A binder for the CdiI immunity protein domain-containing protein from Acinetobacter faced a mixed surface of strands and loops, where greasy side chains lay beside charged ones. Covering the former releases water favorably, while covering the latter costs energy unless they find new partners.

Target sequence: MGIAIIIYNKQDDIKSFYLGSFSAFFSQINGAKLENMPVFRDLIDNSNNENDFFIENIDLIKFIDEITQLLESYDSIYLSENLRLSLQDFLLFVNGKILDEYKLLIS

The starting design, a 72-residue minibinder: MRKMTEEEAIELMDIFEKKFEKIVKDPELKEIGKKFFSSYKDKVKEYIKKGKSPKRVLHTFIKFADKLEKLA

Computed backbone of the complex, before any changes:
């Protein structure tokens, strides 16, 4: 069972980013300090739900900023190489895009 | 945050299909993809009708759609 970021717009610009199994993801993220990352924290709190969910109203700009800060912090040592690469790929995908046009799903 | 509806799941799968159709030029690969997308939309509808979460079907769909995109 796994968790992924799916981001898309109406112009068929869609991509997914696999974040790992639920257990591996939680283990890594619990090792990192998330006190000032509320969007990332909401993702963690909801990612254990086996029901489908759709994150509307997520502040995509703030989410991107939180991921950037996490990857640049010493706390990134708790993240596996695969998770770091997936988050970096997500940041590369969103770079230069008009974010108001995009929806984000965490599944 | 809320559950994804059937309509939203189908919309997501339609967006992946549109992207695939833009990228792929080979008519045989287009036909393979068309059957794949139709089959997985039917699976999602079936799971929702039965009161089952379509989450695993969507994850499998996304993984396979990514693989098809790389072949294109």
């Amino acid at each position: 069972m796994g968790i992924a970021i799916i981001i898309y717009n109406k112009q068929d610009d869609i991509k997914s980013f696999y974040l790992g199994s639920f257990s591996a993801f939680f283990s890594q993220i619990n090792g990192a300090k998330l006190e000032n990352m509320p969007v990332f924290r909401d993702l963690i709190d909801n990612s254990n739900n086996e029901n489908d969910f759709f994150i509307e109203n997520i502040d995509l700009i703030k989410f991107i900023d939180e991921i950037t800060q996490l990857l640049e912090s010493y706390d990134s040592i708790y993240l596996s190489e695969n998770l770091r690469l997936s988050l970096q790929d997500f940041l590369l995908f969103v770079n230069g895009k008009i974010l108001d046009e995009y929806k984000l799903l965490i599944s | 945050m809320r559950k994804m509806t059937e309509e939203e799941a189908i919309e997501l799968m339609d967006i992946f299909e549109k992207k695939f159709e833009k990228i792929v030029k080979d008519p045989e690969l287009k036909e393979i993809g068309k059957k794949f997308f139709s089959s997985y939309k039917d699976k999602v509808k079936e799971y929702i009708k039965k009161g089952k979460s379509p989450k695993r079907v969507l994850h499998t769909f996304i993984k396979f759609a990514d693989k098809l995109e790389k072949l294109a």

Every structure and binding outcome here was computed, not measured. Each candidate was compared with the parent sequence, meaning the best design up to that point.

## Candidate 1

With lysine in place of the binder's Arg56, predicted binding was about the same. The mutation kept a positive charge in helix 3, and neither version had a reliable placement on the target. The starting design remained the parent.

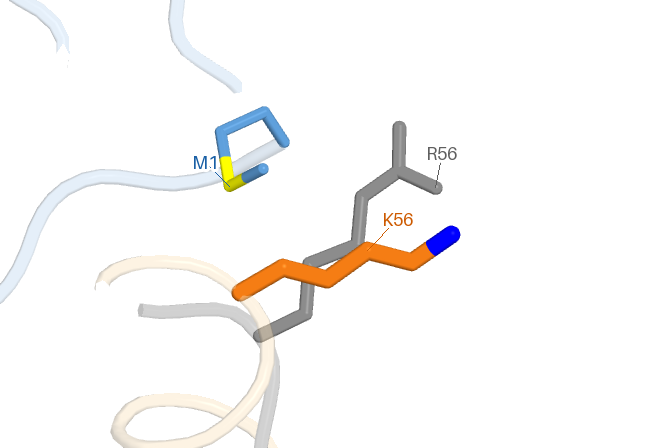
Lysine in place of Arg56, with target Met1; close-ups show old side chains in gray, new ones in orange and target residues in blue. The close-ups each come from a single predicted structure, whose polar contacts are dashed; the description keeps to bonds found in a majority of the models.

## Candidate 2

According to the model, methionine in place of Phe16, glutamate in place of Lys55 and lysine in place of Leu58 together decreased binding. Neither design docked convincingly, so contacts offered no explanation, and the mutations were dropped.

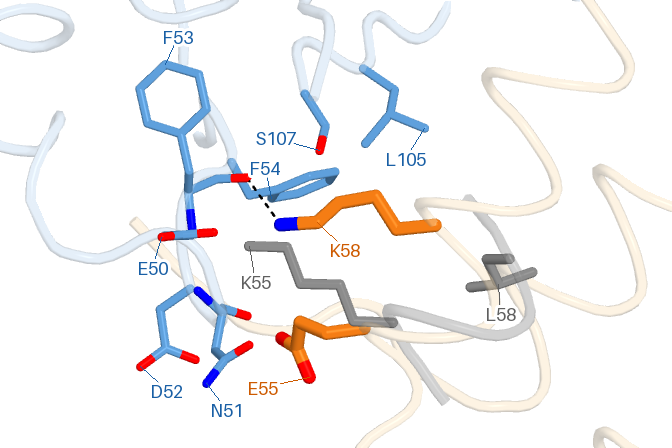
Glutamate at 55 and lysine at 58 with target Asp52, Phe53 and Ser107, the old binder overlaid on the new pose.

## Candidate 3

Engineered into the parent sequence, tryptophan in place of Met4, methionine in place of Leu12 and threonine in place of Ile15 greatly tightened predicted binding. A defined interface emerged. Trp4, in a loop, lay against target Phe53, Phe54, Leu105 and Ser107. In helix 1, Met12 nestled among target Ile6, Tyr8, Ile14 and Leu105, a hydrophobic patch suited to a flexible, nonpolar chain. Thr15 met target Tyr8, Asp12 and Ile14 and hydrogen-bonded to the backbone of target Asn9, which isoleucine's side chain cannot do. No mutation could be credited alone, and all three were carried forward.

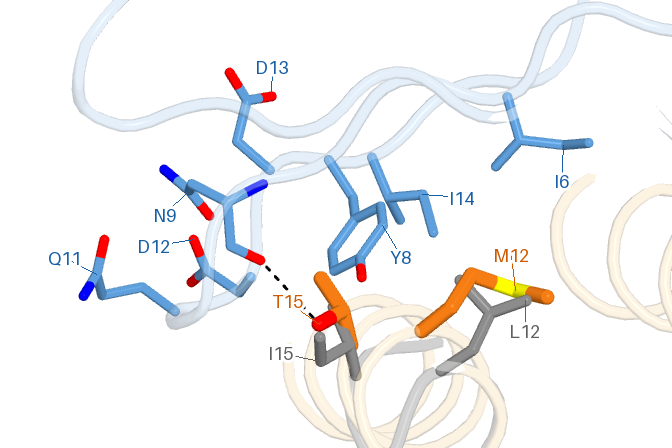
Threonine at 15 and methionine at 12, with target Ile6, Tyr8, Asn9, Asp12 and Ile14.

## Candidate 4

Asparagine in place of Phe16, with arginine in place of Lys22, seemed to hurt modeled binding badly. Phe16 had rested on target Ile14, and Lys22 had formed a salt bridge with target Asp12. The candidate lost its defined placement and was discarded. Since arginine kept the charge, losing the ring was the likelier cause, though this was not isolated.

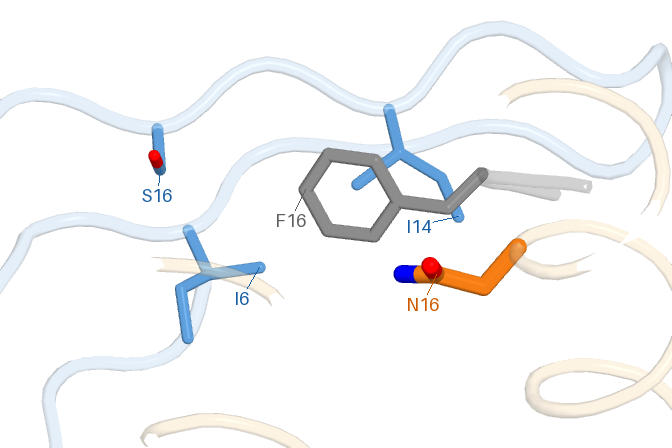
Asparagine in place of Phe16, with target Ile6, Ile14 and Ser16.

## Candidate 5

Within the binder, tyrosine in place of Arg2 and methionine in place of Lys3 sharply decreased predicted affinity. Arg2 had only grazed target Phe53, Phe54 and Glu56, while Lys3 had touched target Asp52. Removing two positive charges near acidic residues may explain why the model could no longer place the binder. Neither mutation was kept.

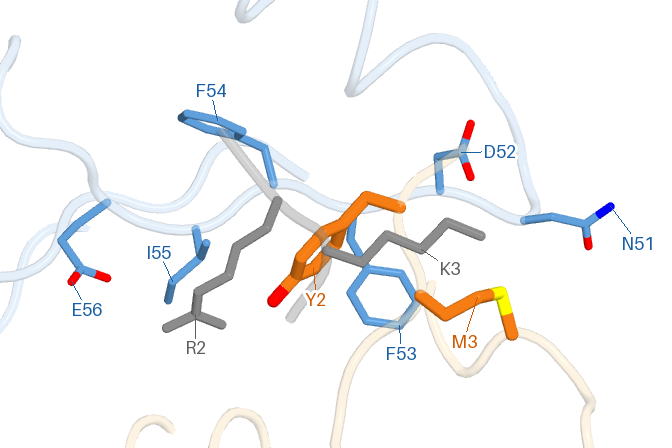
Tyrosine at 2 and methionine at 3 overlaid on the earlier pose, with target Asp52, Phe53, Phe54 and Glu56.

## Candidate 6

The binder bearing histidine in place of Met12 and phenylalanine in place of Lys55 was predicted to stick far worse than the parent sequence, which stood. No dependable pose remained. A polar ring plausibly suited Met12's hydrophobic patch poorly, as might a greasy ring where Lys55 had met target Glu50 and Ser107.

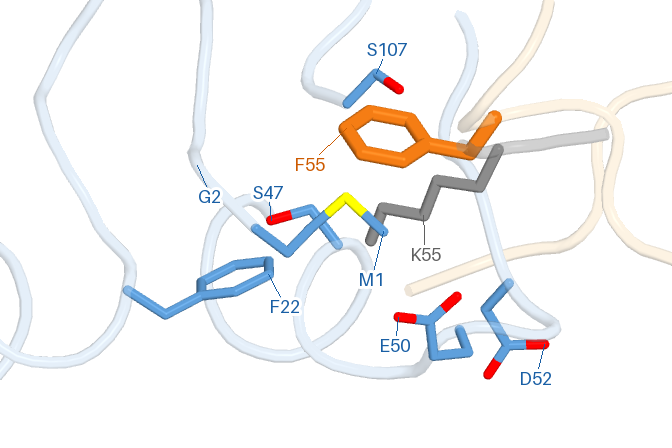
Phenylalanine in place of Lys55 overlaid on the earlier pose, with target Glu50, Asp52 and Ser107.

## Candidate 7

With glutamine in place of both Lys18 and His59, predicted binding was much weaker. Lys18 had hydrogen-bonded to the backbone of target Lys10 and lain against target Asp12. His59 had covered target Met1, Gly2 and Ser107, hydrogen-bonding to that serine's side chain and backbone. The docking became uncertain, suggesting that glutamine's amide could not stand in at one or both positions. The pair was dropped.

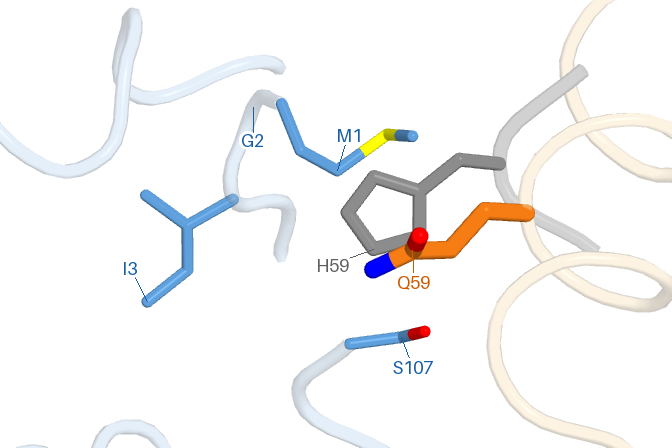
Glutamine in place of His59, with target Met1, Gly2, Ile3 and Ser107.

## Candidate 8

According to the model, histidine in place of Lys55 greatly decreased binding. It exchanged contact with target Glu50 for Asp52 and gained a hydrogen bond to target Ser107. Meanwhile, in helix 1, Met12 lost target Ile14, Lys18 lost its backbone hydrogen bond, and Lys22 no longer lay against target Asp12. The local gain apparently came with a shift that disturbed the wider interface, and lysine was retained.

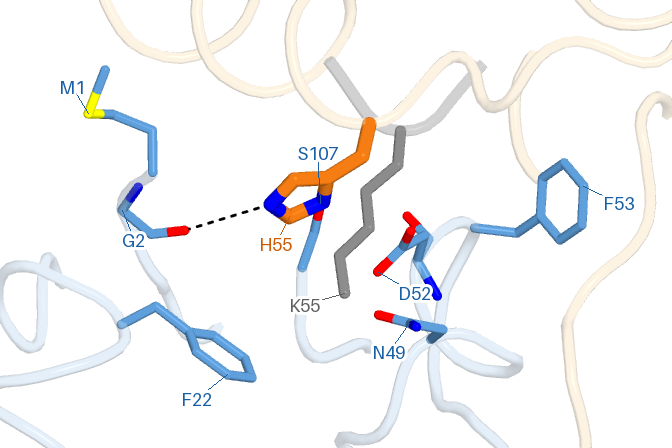
Histidine in place of Lys55, with target Asp52, Phe53 and Ser107.

## Candidate 9

Introduced together, alanine in place of Trp4, proline in place of Arg56 and valine in place of Ile62 roughly preserved predicted binding. Ala4 only brushed target Phe53, Phe54 and Leu105, suggesting that tryptophan's broad contact was dispensable. Pro56 still met target Met1, Val62 still met target Ile6, and Lys55 gained target Asp52. The parent sequence was unchanged.

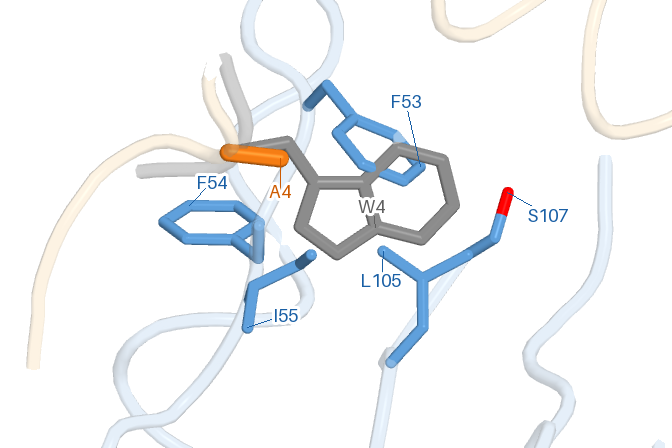
Alanine in place of Trp4, with target Phe53, Phe54, Leu105 and Ser107.

## Candidate 10

Arginine in place of the binder's Met1, valine in place of Arg2 and isoleucine in place of Arg56 seemed to hurt modeled binding severely. These residues had respectively met target Asp42 and Leu43, skimmed target Phe53, Phe54 and Glu56, and touched target Met1. The discarded candidate had no credible pose. It shared the loss of Arg2 with candidate 5, but neither isolated that mutation.

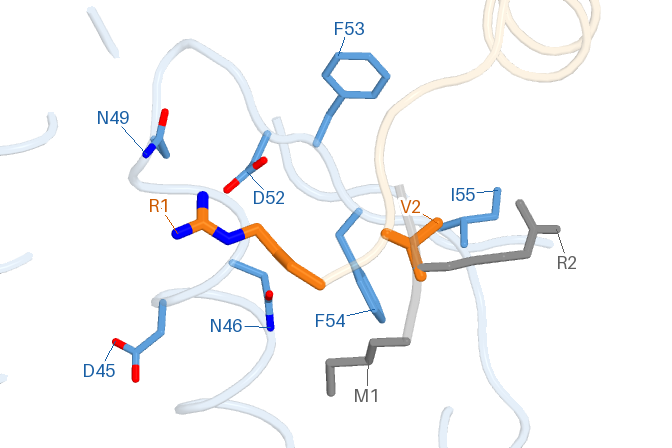
Arginine at 1 and valine at 2 overlaid on the earlier pose, with target Asp45, Asp52, Phe53 and Phe54.

## Candidate 11

Within the binder, tryptophan in place of Lys19 decreased predicted affinity. The ring still touched target Ile14 but lacked lysine's hydrogen bond to that residue's backbone. Glu11, Met12 and Lys18 also lost contacts, which apparently outweighed gains by Lys22 and Lys55. A slender hydrogen-bond donor seemed the better fit, and lysine stayed.

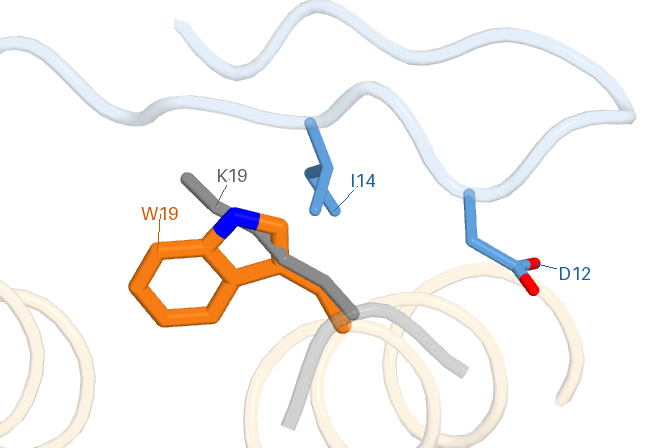
Tryptophan in place of Lys19, with target Asp12 and Ile14.

## Candidate 12

The binder bearing tyrosine in place of Phe16 was predicted to stick better than the parent sequence. The ring kept its contact with target Ile14 and added a hydrogen bond to target Ser16, while the binder's Asp66 lost its own bond to that serine. His59 also gained target Ile3. Combining nonpolar contact and a hydroxyl in one side chain probably helped, and this candidate became the parent.

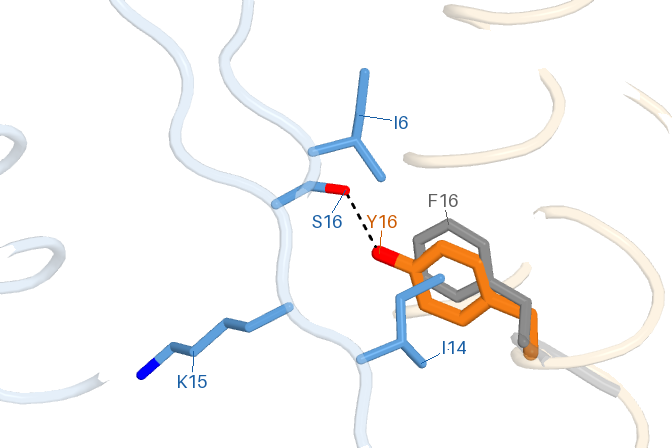
Tyrosine in place of Phe16, with target Ile6, Ile14, Lys15 and Ser16.

## Candidate 13

With phenylalanine in place of Thr15 and aspartate in place of Lys22, predicted binding was much weaker. The binder no longer settled into a clear position, and both mutations were dropped. A large ring may have crowded threonine's niche among target Tyr8, Asp12 and Ile14, while aspartate put a like charge where lysine had paired with target Asp12.

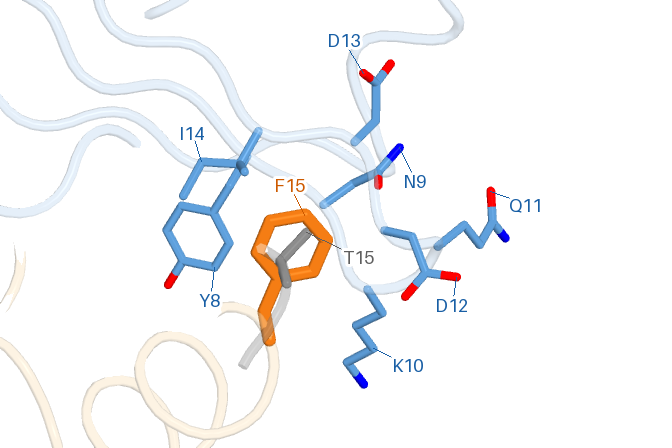
Phenylalanine in place of Thr15, with target Tyr8, Asn9, Asp12 and Ile14.

## Candidate 14

According to the model, alanine in place of Trp4 and leucine in place of Ala9 increased binding. Close contact with target Phe54, Leu105 and Ser107 gave way to glancing contact from Ala4. Leu9, in helix 1, just reached target Leu105, whereas alanine had had no steady partner. The backbone of the binder's Glu8 also gained a hydrogen bond to target Tyr8. Redistributing bulk may have seated the helix better, though neither mutation was tested alone. Both were carried forward.

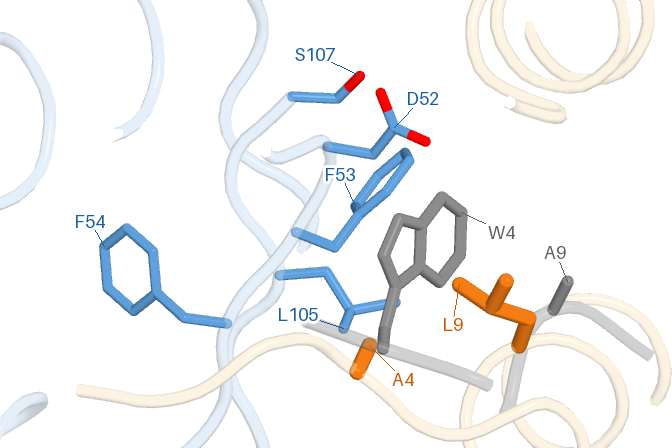
Alanine at 4 and leucine at 9, with target Phe53, Phe54, Leu105 and Ser107.

## Candidate 15

Engineered into the parent sequence, glutamate in place of Thr15 loosened predicted binding. It traded the hydrogen bond to target Asn9's backbone for one to target Asp12's, lost target Ile14, and brought negative charge close to that aspartate. Met12 and Lys18 lost contacts too. Repulsion and extra length were plausible causes, and threonine stayed.

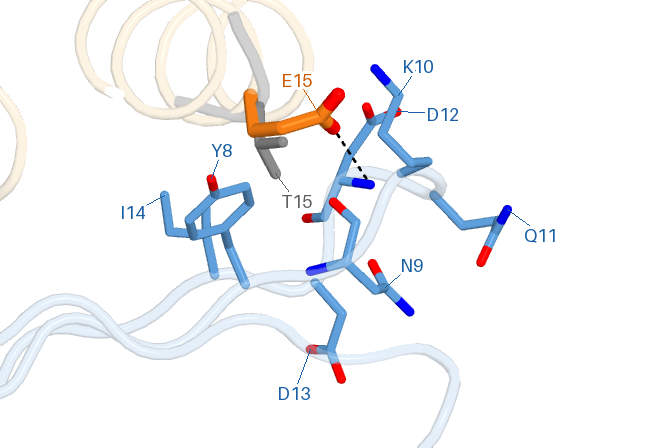
Glutamate in place of Thr15, with target Tyr8, Asn9, Lys10, Asp12 and Ile14.

## Candidate 16

Asparagine in place of Met12, aspartate in place of Thr15 and tyrosine in place of Pro54 seemed to hurt modeled binding greatly. No trustworthy pose remained, and none was kept. Asparagine offered little to Met12's hydrophobic patch, and aspartate again put an acid near target Asp12. Pro54, in a loop, had only skimmed target Asp52, so its share was unclear.

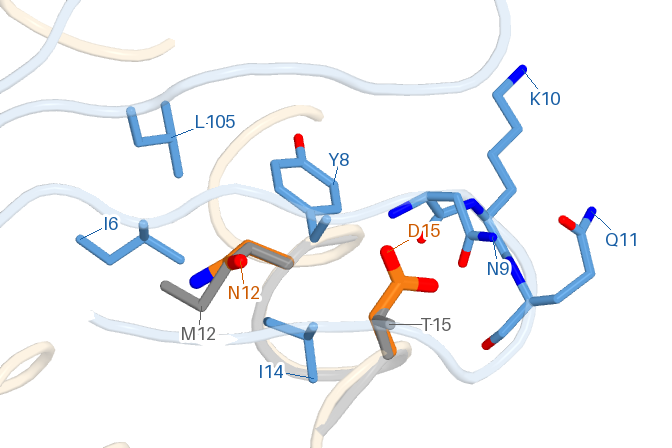
Aspartate at 15 and asparagine at 12 overlaid on the earlier pose, with target Ile6, Tyr8, Asn9, Ile14 and Leu105.

## The resulting design and its interface

Candidate 14 was the best overall, with far stronger predicted binding than the start and a confidently modeled interface. It differed from the start at Ala4, Leu9, Met12, Thr15 and Tyr16.

Final sequence: MRKATEEELIEMMDTYEKKFEKIVKDPELKEIGKKFFSSYKDKVKEYIKKGKSPKRVLHTFIKFADKLEKLA

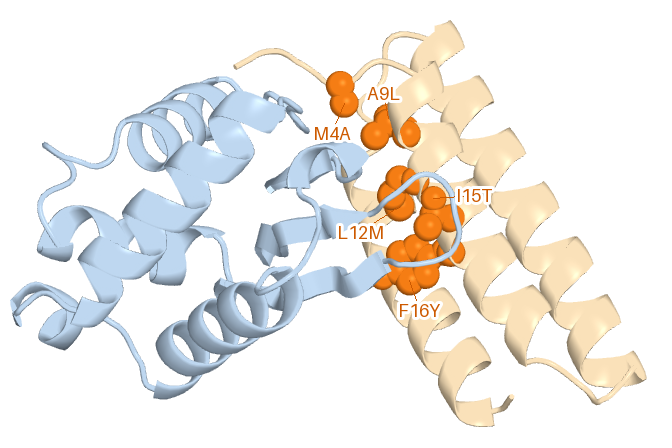
The whole final complex, with the target pale blue, the binder pale orange and side chains differing from the start as orange spheres.

The predictions favored an interface carried mainly by helix 1: a flexible hydrophobic chain at 12 over target Ile6, Tyr8, Ile14 and Leu105; a small, neutral hydroxyl residue at 15 by target Asn9; and tyrosine at 16 bridging target Ile14 and Ser16. Lysines at 18, 19 and 22 supplied backbone hydrogen bonds and a salt bridge to target Asp12. The binder's Glu11, never varied, paired with target Lys10 and Lys103.

In helix 3, the models favored keeping Lys55 and His59 by target Ser107, with a branched hydrophobic residue at 62 against target Ile6. Position 4 needed no large ring. They disfavored glutamate at 15, tryptophan at 19 and histidine at 55, each tested alone. Combined mutations argued more tentatively against polar residues at 12, bulk at 15, an acid at 22 and removing the positive charges at 2 and 3.